The target is large ribosomal subunit protein uL22 from an Acidobacteriota bacterium.

Target sequence: MSGRATARYVRTSPQKARLVLDLIRGLDVDRAMATLRYTSKGVAKDVEKVLRSAVANAQQQEGAGEPDRLFVRECHADGGPSLKRIRPQPMGRAFRIQKRTAHLTIMVEERPVKPTAAVTAPTEKDTES

Starting minibinder sequence: GEEEEEERELAEILRRLFPIFARLFLEARAESPEEARELMEDFLDFLRENFGGYEDIMREEMREFAEENPEFREYFEEFLQ

This is the structural model for those sequences.
Amino acid sequence: MSGRATARYVRTSPQKARLVLDLIRGLDVDRAMATLRYTSKGVAKDVEKVLRSAVANAQQQEGAGEPDRLFVRECHADGGPSLKRIRPQPMGRAFRIQKRTAHLTIMVEERPVKPTAAVTAPTEKDTES
Amino acid sequence: GEEEEEERELAEILRRLFPIFARLFLEARAESPEEARELMEDFLDFLRENFGGYEDIMREEMREFAEENPEFREYFEEFLQ
Repeated sequence: MSGRATARYVRTSPQKARLVLDLIRGLDVDRAMATLRYTSKGVAKDVEKVLRSAVANAQQQEGAGEPDRLFVRECHADGGPSLKRIRPQPMGRAFRIQKRTAHLTIMVEERPVKPTAAVTAPTEKDTES
Repeated sequence: GEEEEEERELAEILRRLFPIFARLFLEARAESPEEARELMEDFLDFLRENFGGYEDIMREEMREFAEENPEFREYFEEFLQ
């Protein structure tokens, strides 16, 4: 079970969106949603919307509807067009208007059920203080 | 209580967030110093918007991160004052 969603022309910088996207990458959907509640201002609202859409798309595949097994497999932000690139600079420094847009993509996937063969802790690596 | 659990969760979020920011910042800096500077400003605004009620926790995690990643110490010292 997997789902993908993209929101295009979101009014945020791709860099700010990546902060939030990378924060939730790899988390179970439930944990990702909880994390987004603490950061629910600004770009986090847009990320939450995309995450909800990706989960909904995944649930439509089989109707299984168990988001507990979904996790954020991949997410990224691509740069969109900038509308204003120049702003009056009162201090003489180069200052750019970053009214950029971003395209946000989130993919959720059901976690694998089979365990990976355990990599044993190295016994030759001493843990001395 | 419920407030202690929120603080604990927020500390965990911040502990994940700073390494993520650092990676993104270094990537942006390698491509464009202007983008890196903007990312730093966006990051600090993000912290104030979302963690302003937990400034002590934020400062503590920021200091711990700067100790492990000295190249960020200068950027954060202005905000830690």

All structures and outcomes here are computed predictions, judged at the binding interface, rather than measurements.

## Round 1: Glu38Lys

Glu38, on the binder's second helix, has no steady contact with the target. Against the starting design, Glu38Lys likely loses on binding by a wide margin. The variant cannot be placed on the target with confidence, and the edit is dropped. The contacts do not explain this, though a new positive charge may be unwelcome near a surface rich in lysine and arginine.

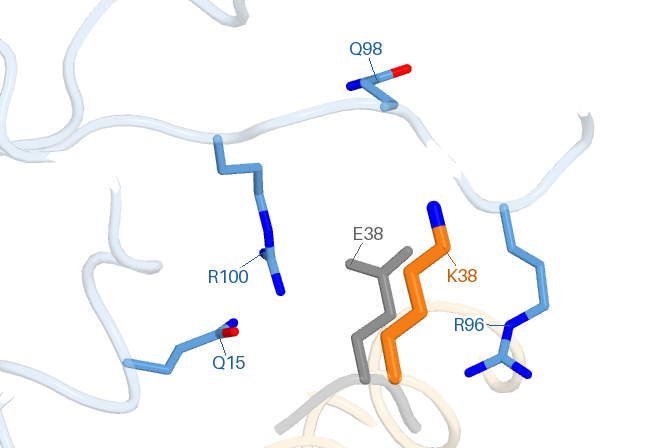
Glu38Lys, with the old side chain in gray, the new one in orange, and target Gln15, Arg96, Gln98 and Arg100 in blue. Each close-up shows one of several predicted models, with close polar atoms joined by dashes; only those that persist from model to model count as bonds in the text.

## Round 2: Phe46Val

Phe46, also on the binder's second helix, rests against target Val20 and Thr39. Given Phe46Val, predicted binding rises. The valine lies against target Lys16 instead, and binder Asp45 gains a salt bridge to that lysine. Removing the bulky ring may let the helix settle where these opposite charges can pair. The edit is carried forward.

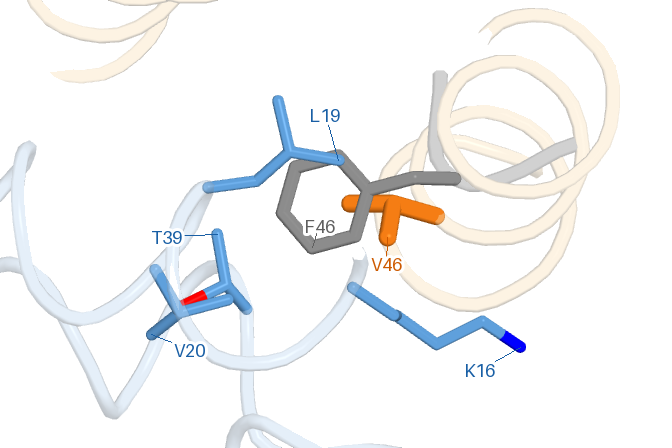
Phe46Val with target Lys16, Leu19, Val20 and Thr39.

## Round 3: Leu24Glu + Asp42Gln + Asp45Tyr + Glu49Tyr

On the binder's first helix, Leu24 touches target Arg18 and Leu19. On its second, Asp42 hydrogen-bonds to target Ser13 and touches Lys16, Asp45 pairs with that lysine, and Glu49 grazes target Lys16, Lys41 and Gly42. Carrying these edits, the modelled complex appears far less stable than the best design so far. No reliable arrangement emerges. Stripping negative charge from around target Lys16 is a plausible cause, but no edit is tested alone.

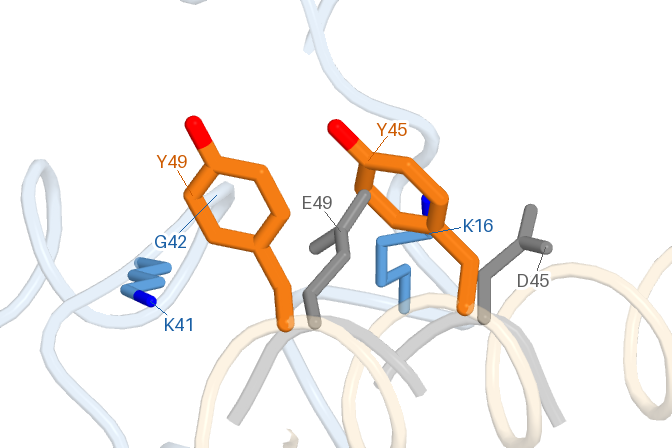
Glu49Tyr and Asp45Tyr, overlaid on the earlier design's pose, with target Lys16, Lys41 and Gly42.

## Round 4: Arg16His + Leu24Ala

Both edits fall on the binder's first helix, where Arg16 touches target Leu23 and hydrogen-bonds to its backbone, and Leu24 covers target Arg18 and Leu19. This variant is predicted to bind much less tightly than the best design so far. Its position on the target is uncertain. Histidine may fall short of the backbone and alanine would cover less surface, so either could contribute.

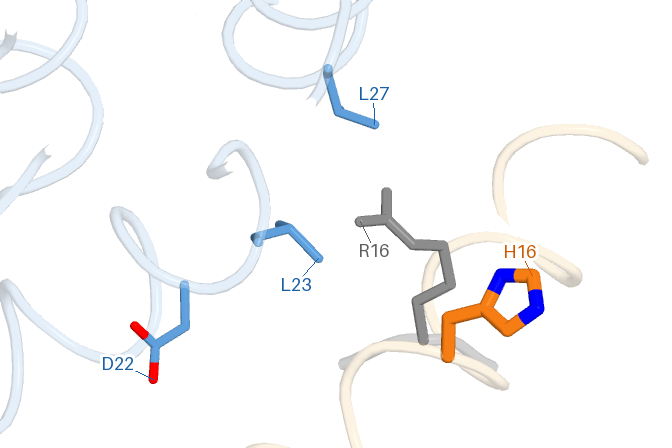
Arg16His, overlaid on the earlier design's pose, with target Asp22, Leu23 and Leu27.

## Round 5: Phe21Leu + Glu38Pro

Binder Phe21, on the first helix, touches target Leu19. In the best design so far, binder Glu38 lies against target Ile97 and forms a salt bridge with Arg100. Against that design, the pair likely loses heavily on binding. No dependable complex is found. Proline would remove the salt bridge and probably distort the second helix, although losing the aromatic ring may matter too.

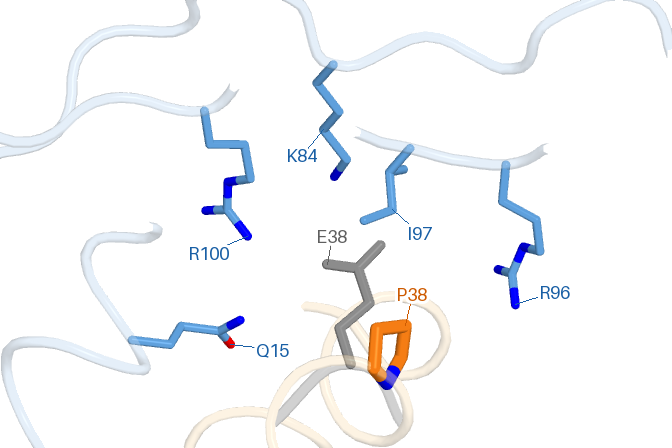
Glu38Pro, overlaid on the earlier design's pose, with target Gln15, Lys84, Arg96, Ile97 and Arg100.

## Round 6: Ile13Tyr + Glu34Lys

Ile13, on the binder's first helix, nestles among target Leu23, Thr35 and Tyr38, while Glu34, on its second, forms a salt bridge with target Arg96. Given both edits, predicted binding drops sharply. The binder has no clear placement. Tyrosine may be too large for the space isoleucine fills, and lysine would put a like charge beside the arginine.

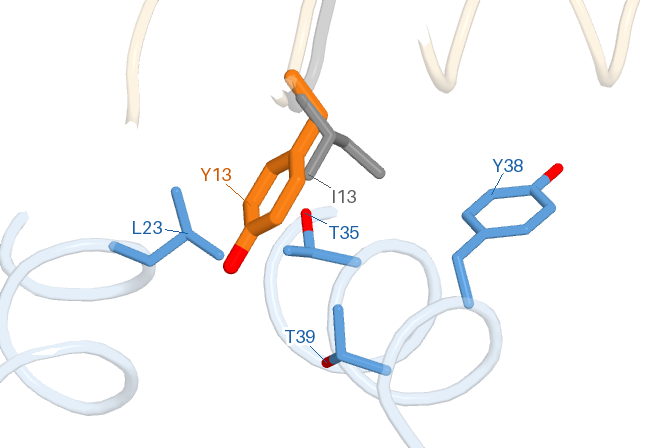
Ile13Tyr, overlaid on the earlier design's pose, with target Leu23, Thr35, Tyr38 and Thr39.

## Round 7: Glu35Lys

Glu35, on the binder's second helix, only brushes target Gln15. Carrying Glu35Lys, the modelled complex appears about as stable as the best design so far. Lysine makes the same glancing contact, which suggests this position is too peripheral for its charge to matter much. The edit is not kept.

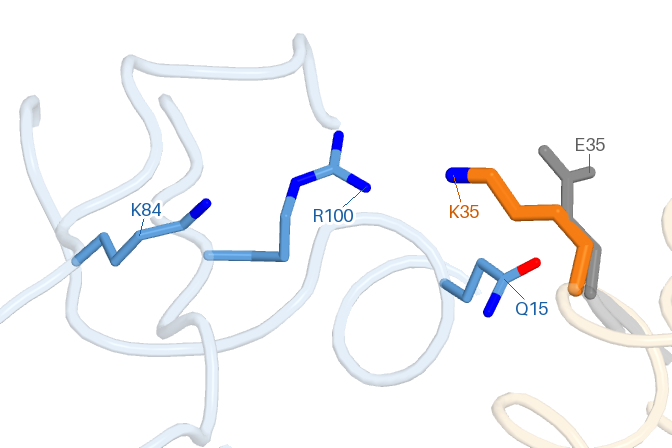
Glu35Lys with target Gln15, Lys84 and Arg100.

## Round 8: Asn50Arg

Asn50, at the end of the binder's second helix, touches target Thr39 and hydrogen-bonds to the backbone of Ser40 and Lys41 in the same loop. The Asn50Arg variant is expected to bind far less tightly than the best design so far. Its contacts cannot be read reliably. A long, positive side chain probably cannot reproduce the close backbone bonding of a short amide.

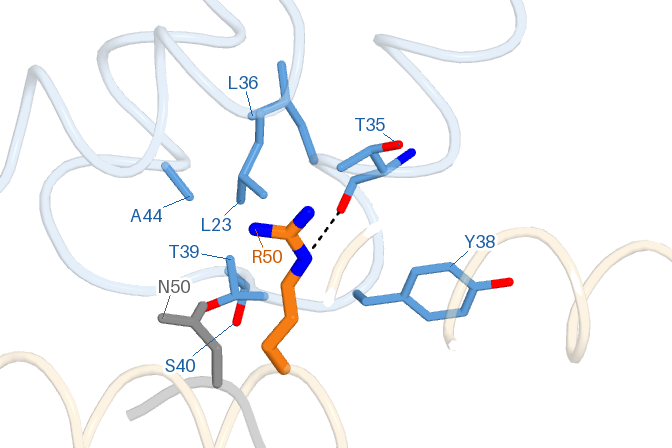
Asn50Arg with nearby target residues, including Tyr38, Thr39, Ser40 and Ala44.

## Round 9: Glu9Gln + Leu39Asp

Glu9, on the binder's first helix, leans on target Tyr38, and Leu39, on its second, touches target Gln15 and Leu19. Against the best design so far, these edits likely lose a great deal of binding. The prediction offers no trustworthy arrangement. Putting a charge beside nonpolar target Leu19 may be costly, but Glu9Gln could share the blame.

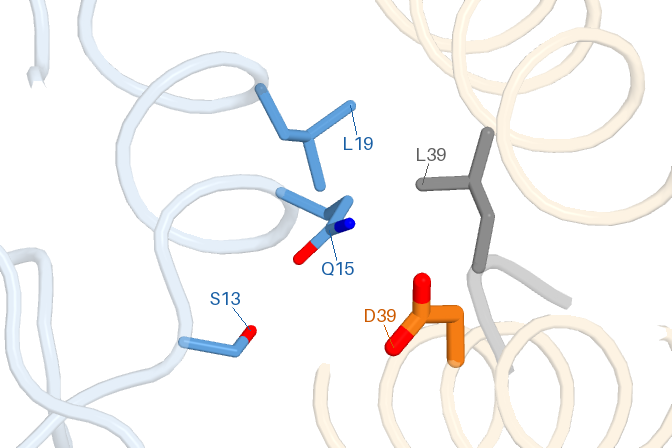
Leu39Asp with target Ser13, Gln15 and Leu19.

## Round 10: Glu6Thr + Arg23Lys + Glu35Ile + Asn50Tyr

On the binder's first helix, Glu6 touches target Tyr38 and Arg23 grazes target Asp22. Binder Glu35 brushes target Gln15, and binder Asn50 holds the target loop from Thr39 to Lys41. Given these edits, predicted binding drops.

Binder Thr6 and Ile35 keep the old contacts, while Lys23 has no steady partner. Binder Tyr50 lies against target Tyr38 and Thr39 but makes no backbone hydrogen bonds, a possible source of the decline. Elsewhere, binder Glu9 gains a hydrogen bond to target Tyr38, while binder Leu24 and Phe51 lose touch with target Arg18 and Thr39, respectively.

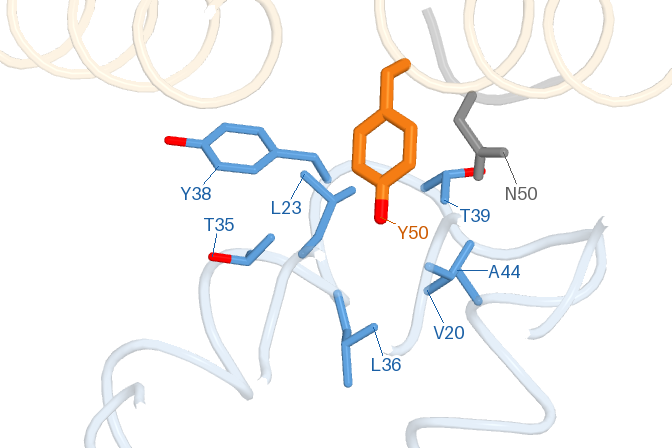
Asn50Tyr with nearby target residues, including Leu23, Tyr38, Thr39 and Ala44.

## Round 11: Glu35Ala + Leu44Lys + Met58Ile + Glu67Arg

Binder Glu35 skims target Gln15, whereas Leu44 on the binder's second helix and Met58 and Glu67 on its third have no steady target contact. The variant is predicted to bind about as tightly as the best design so far, and is not kept.

The new side chains stay equally peripheral. Binder Glu9 gains a hydrogen bond to target Tyr38, and binder Asp42 a salt bridge with target Arg100. Meanwhile, binder Leu39 parts from target Leu19, and binder Asn50 loses its bond to target Lys41. These shifts may cancel out.

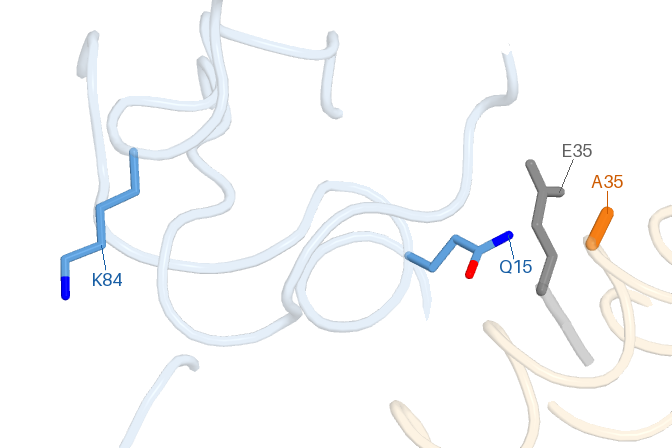
Glu35Ala with target Gln15 and Lys84.

## Round 12: Phe21Tyr + Leu24Tyr

Binder Phe21 and Leu24, a helical turn apart, both touch target Leu19, and Leu24 also reaches target Arg18. Carrying both tyrosines, the modelled complex appears much less stable than the best design so far. No convincing fit is found. The added bulk may crowd this patch, or bury a hydroxyl without a partner.

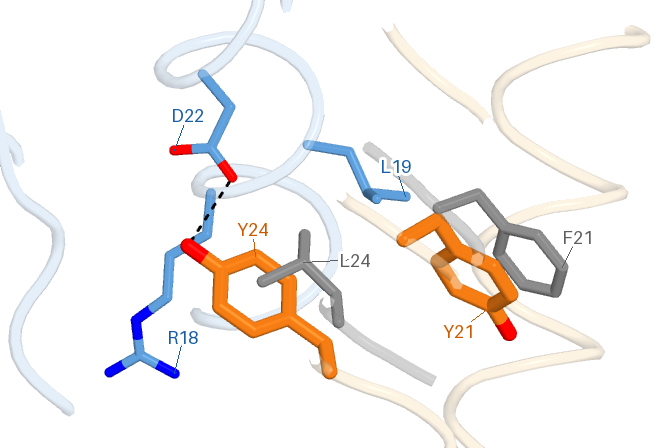
Leu24Tyr and Phe21Tyr with target Arg18, Leu19 and Asp22.

## Round 13: Leu39Ile

Binder Leu39, which sits against target Gln15 and Leu19, is exchanged for its isomer. Against the best design so far, Leu39Ile likely loses badly on binding. The binder's placement becomes unreliable. Since size and nonpolar character are preserved, shape is the probable cause: isoleucine branches next to the backbone, where there may be little room.

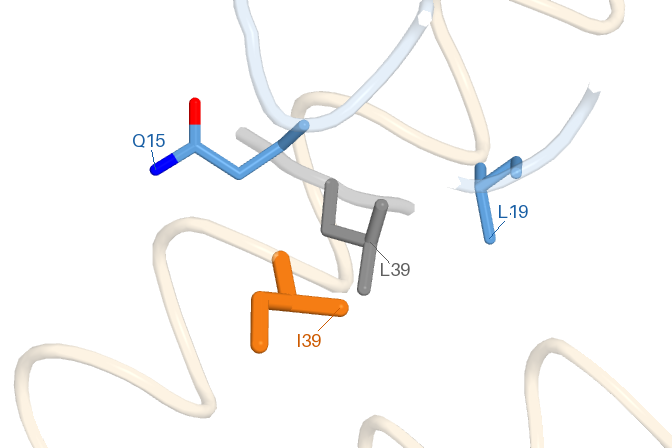
Leu39Ile with target Gln15 and Leu19.

## Round 14: Leu24Arg + Leu39Gln

Both binder leucines touch target Leu19, with Leu24 also meeting target Arg18 and Leu39 meeting target Gln15. Given both edits, predicted binding rises, and they are carried forward.

Binder Arg24 keeps the leucine's contacts and adds a salt bridge with target Asp22, despite the like charges of target Arg18 and Arg25 nearby. Binder Gln39 touches target Gln15 and hydrogen-bonds to it through its own backbone. Arginine's long stem probably substitutes for leucine, while glutamine, unlike isoleucine or aspartate, brings neither early branching nor charge. Neither edit can be credited alone.

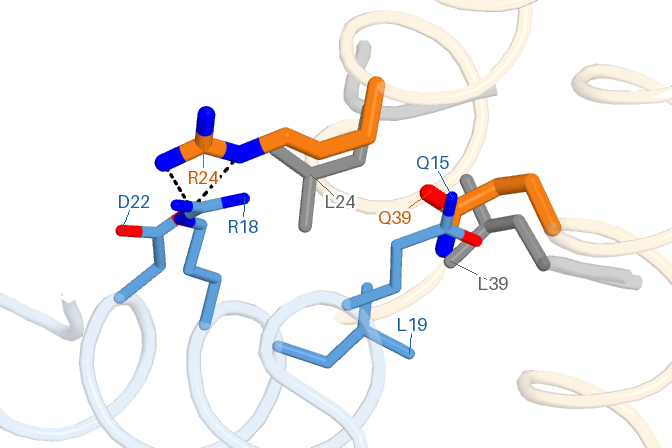
Leu24Arg and Leu39Gln with target Gln15, Arg18, Leu19 and Asp22.

## Round 15: Ile13Thr

Binder Ile13 fills the space between target Leu23, Thr35 and Tyr38. Carrying Ile13Thr, the modelled complex appears less stable than the best design so far. Threonine no longer reaches target Thr35. Binder Tyr54 picks up target Tyr38, but binder Asn50 loses its bond to target Lys41, and binder Phe51 leaves target Thr39. The smaller, more polar side chain probably fills this site less well.

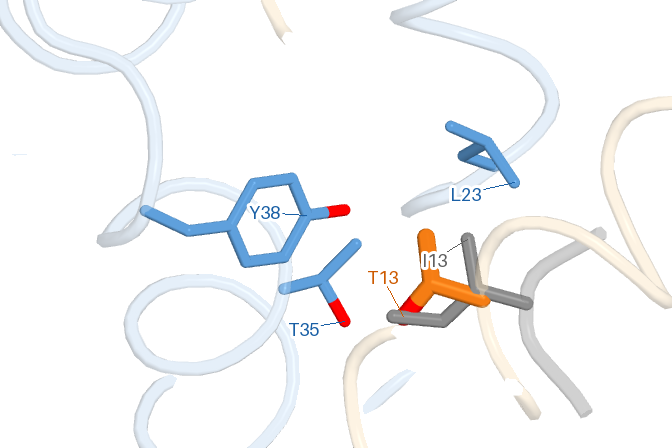
Ile13Thr with target Leu23, Thr35 and Tyr38.

## Round 16: Ala22Arg

Ala22, on the binder's first helix, makes no steady contact with the target. The Ala22Arg variant is predicted to bind more tightly than the best design so far, and replaces it. Arginine has no steady target partner either, so the contacts do not explain the gain.

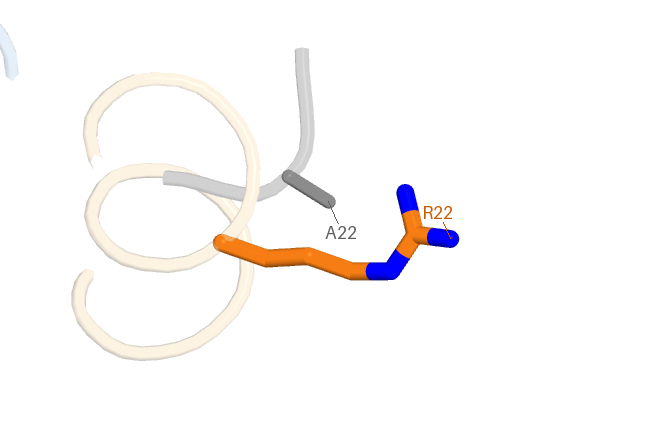
Ala22Arg, with no target residue close enough to be drawn.

## Round 17: Leu10Val + Glu35Ala + Asn50Asp + Gly52Pro

Leu10, on the binder's first helix, touches target Tyr38, and binder Glu35 grazes target Gln15. Binder Asn50 touches target Thr39 and bonds to the backbone of Lys41, while Gly52, in the following binder loop, has no steady partner. Against the best design so far, this set likely wins on binding, and it is kept.

Binder Val10 and Ala35 retain the old contacts, and Pro52 now rests on target Ser40. Binder Asp50 touches target Thr39, Gly42 and Ala44, bonds backbone to backbone with Ser40, and hydrogen-bonds to the backbone of Gly42, Val43 and Ala44. Elsewhere, binder Leu17 gains contact with target Leu19, and binder Glu9 loses a salt bridge with target Arg31.

A target helix begins around Val43, and exposed backbone NH groups at a helix start suit a short, negative side chain. Proline may also stiffen the binder loop. Both explanations are plausible, but the edits are not separated.

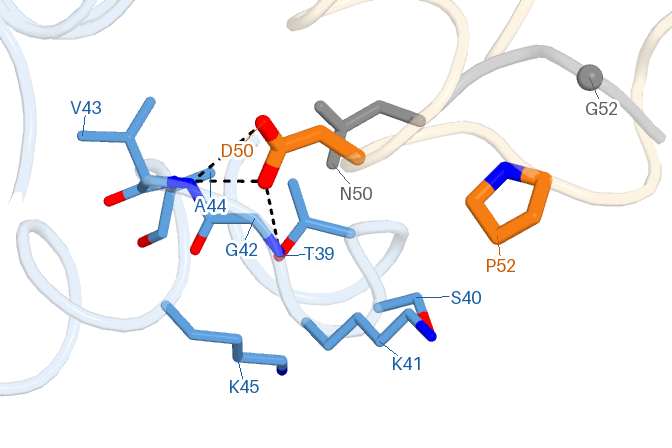
Asn50Asp and Gly52Pro with the target stretch from Thr39 to Lys45.

## The resulting design

The overall best carries Leu10Val + Ala22Arg + Leu24Arg + Glu35Ala + Leu39Gln + Phe46Val + Asn50Asp + Gly52Pro. It is predicted to bind far better than the starting design, and its interface is modelled with confidence.

Final sequence: GEEEEEEREVAEILRRLFPIFRRRFLEARAESPEAAREQMEDFLDVLREDFPGYEDIMREEMREFAEENPEFREYFEEFLQ

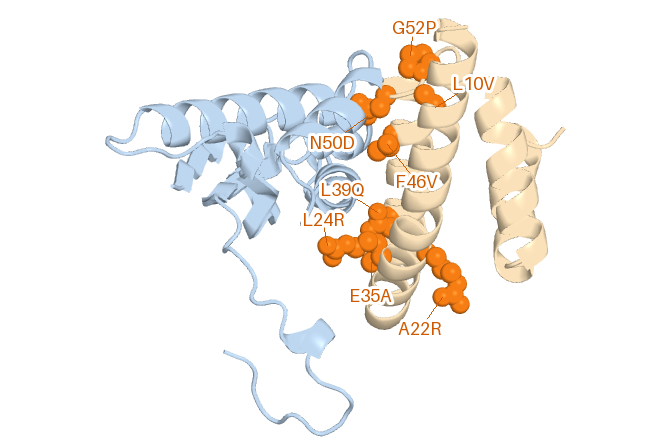
The whole final complex, with the target pale blue, the binder pale orange, and side chains that differ from the start as orange spheres.

## What this target wants from a binder

Along the binder's first helix, the predictions favor nonpolar cover for target Leu19, Leu23 and Tyr38. Binder Val10, Ile13, Leu17 and Ile20 supply it, helped by Phe43 from the second helix, and position 13 seems to need a medium-sized hydrophobic side chain. Arginines border this patch: binder Arg16 bonds to the backbone of target Leu23, and binder Arg23 and Arg24 pair with target Asp22.

On the second helix, the predictions favor valine over phenylalanine at 46, acidic residues at 42, 45 and 49 around target Lys16, and leucine or, alongside Arg24, glutamine at 39. Binder position 50 fares best with a short side chain that hydrogen-bonds to the target backbone, while position 35 is tolerant. Arginine at binder position 22 is favored for no evident reason.

The predictions most directly disfavor binder Lys38, Ile39, Arg50 and, less severely, Thr13. Proline within the second helix, added tyrosines at the interface and loss of the acids facing target Lys16 also look risky, though that evidence comes only from combined edits.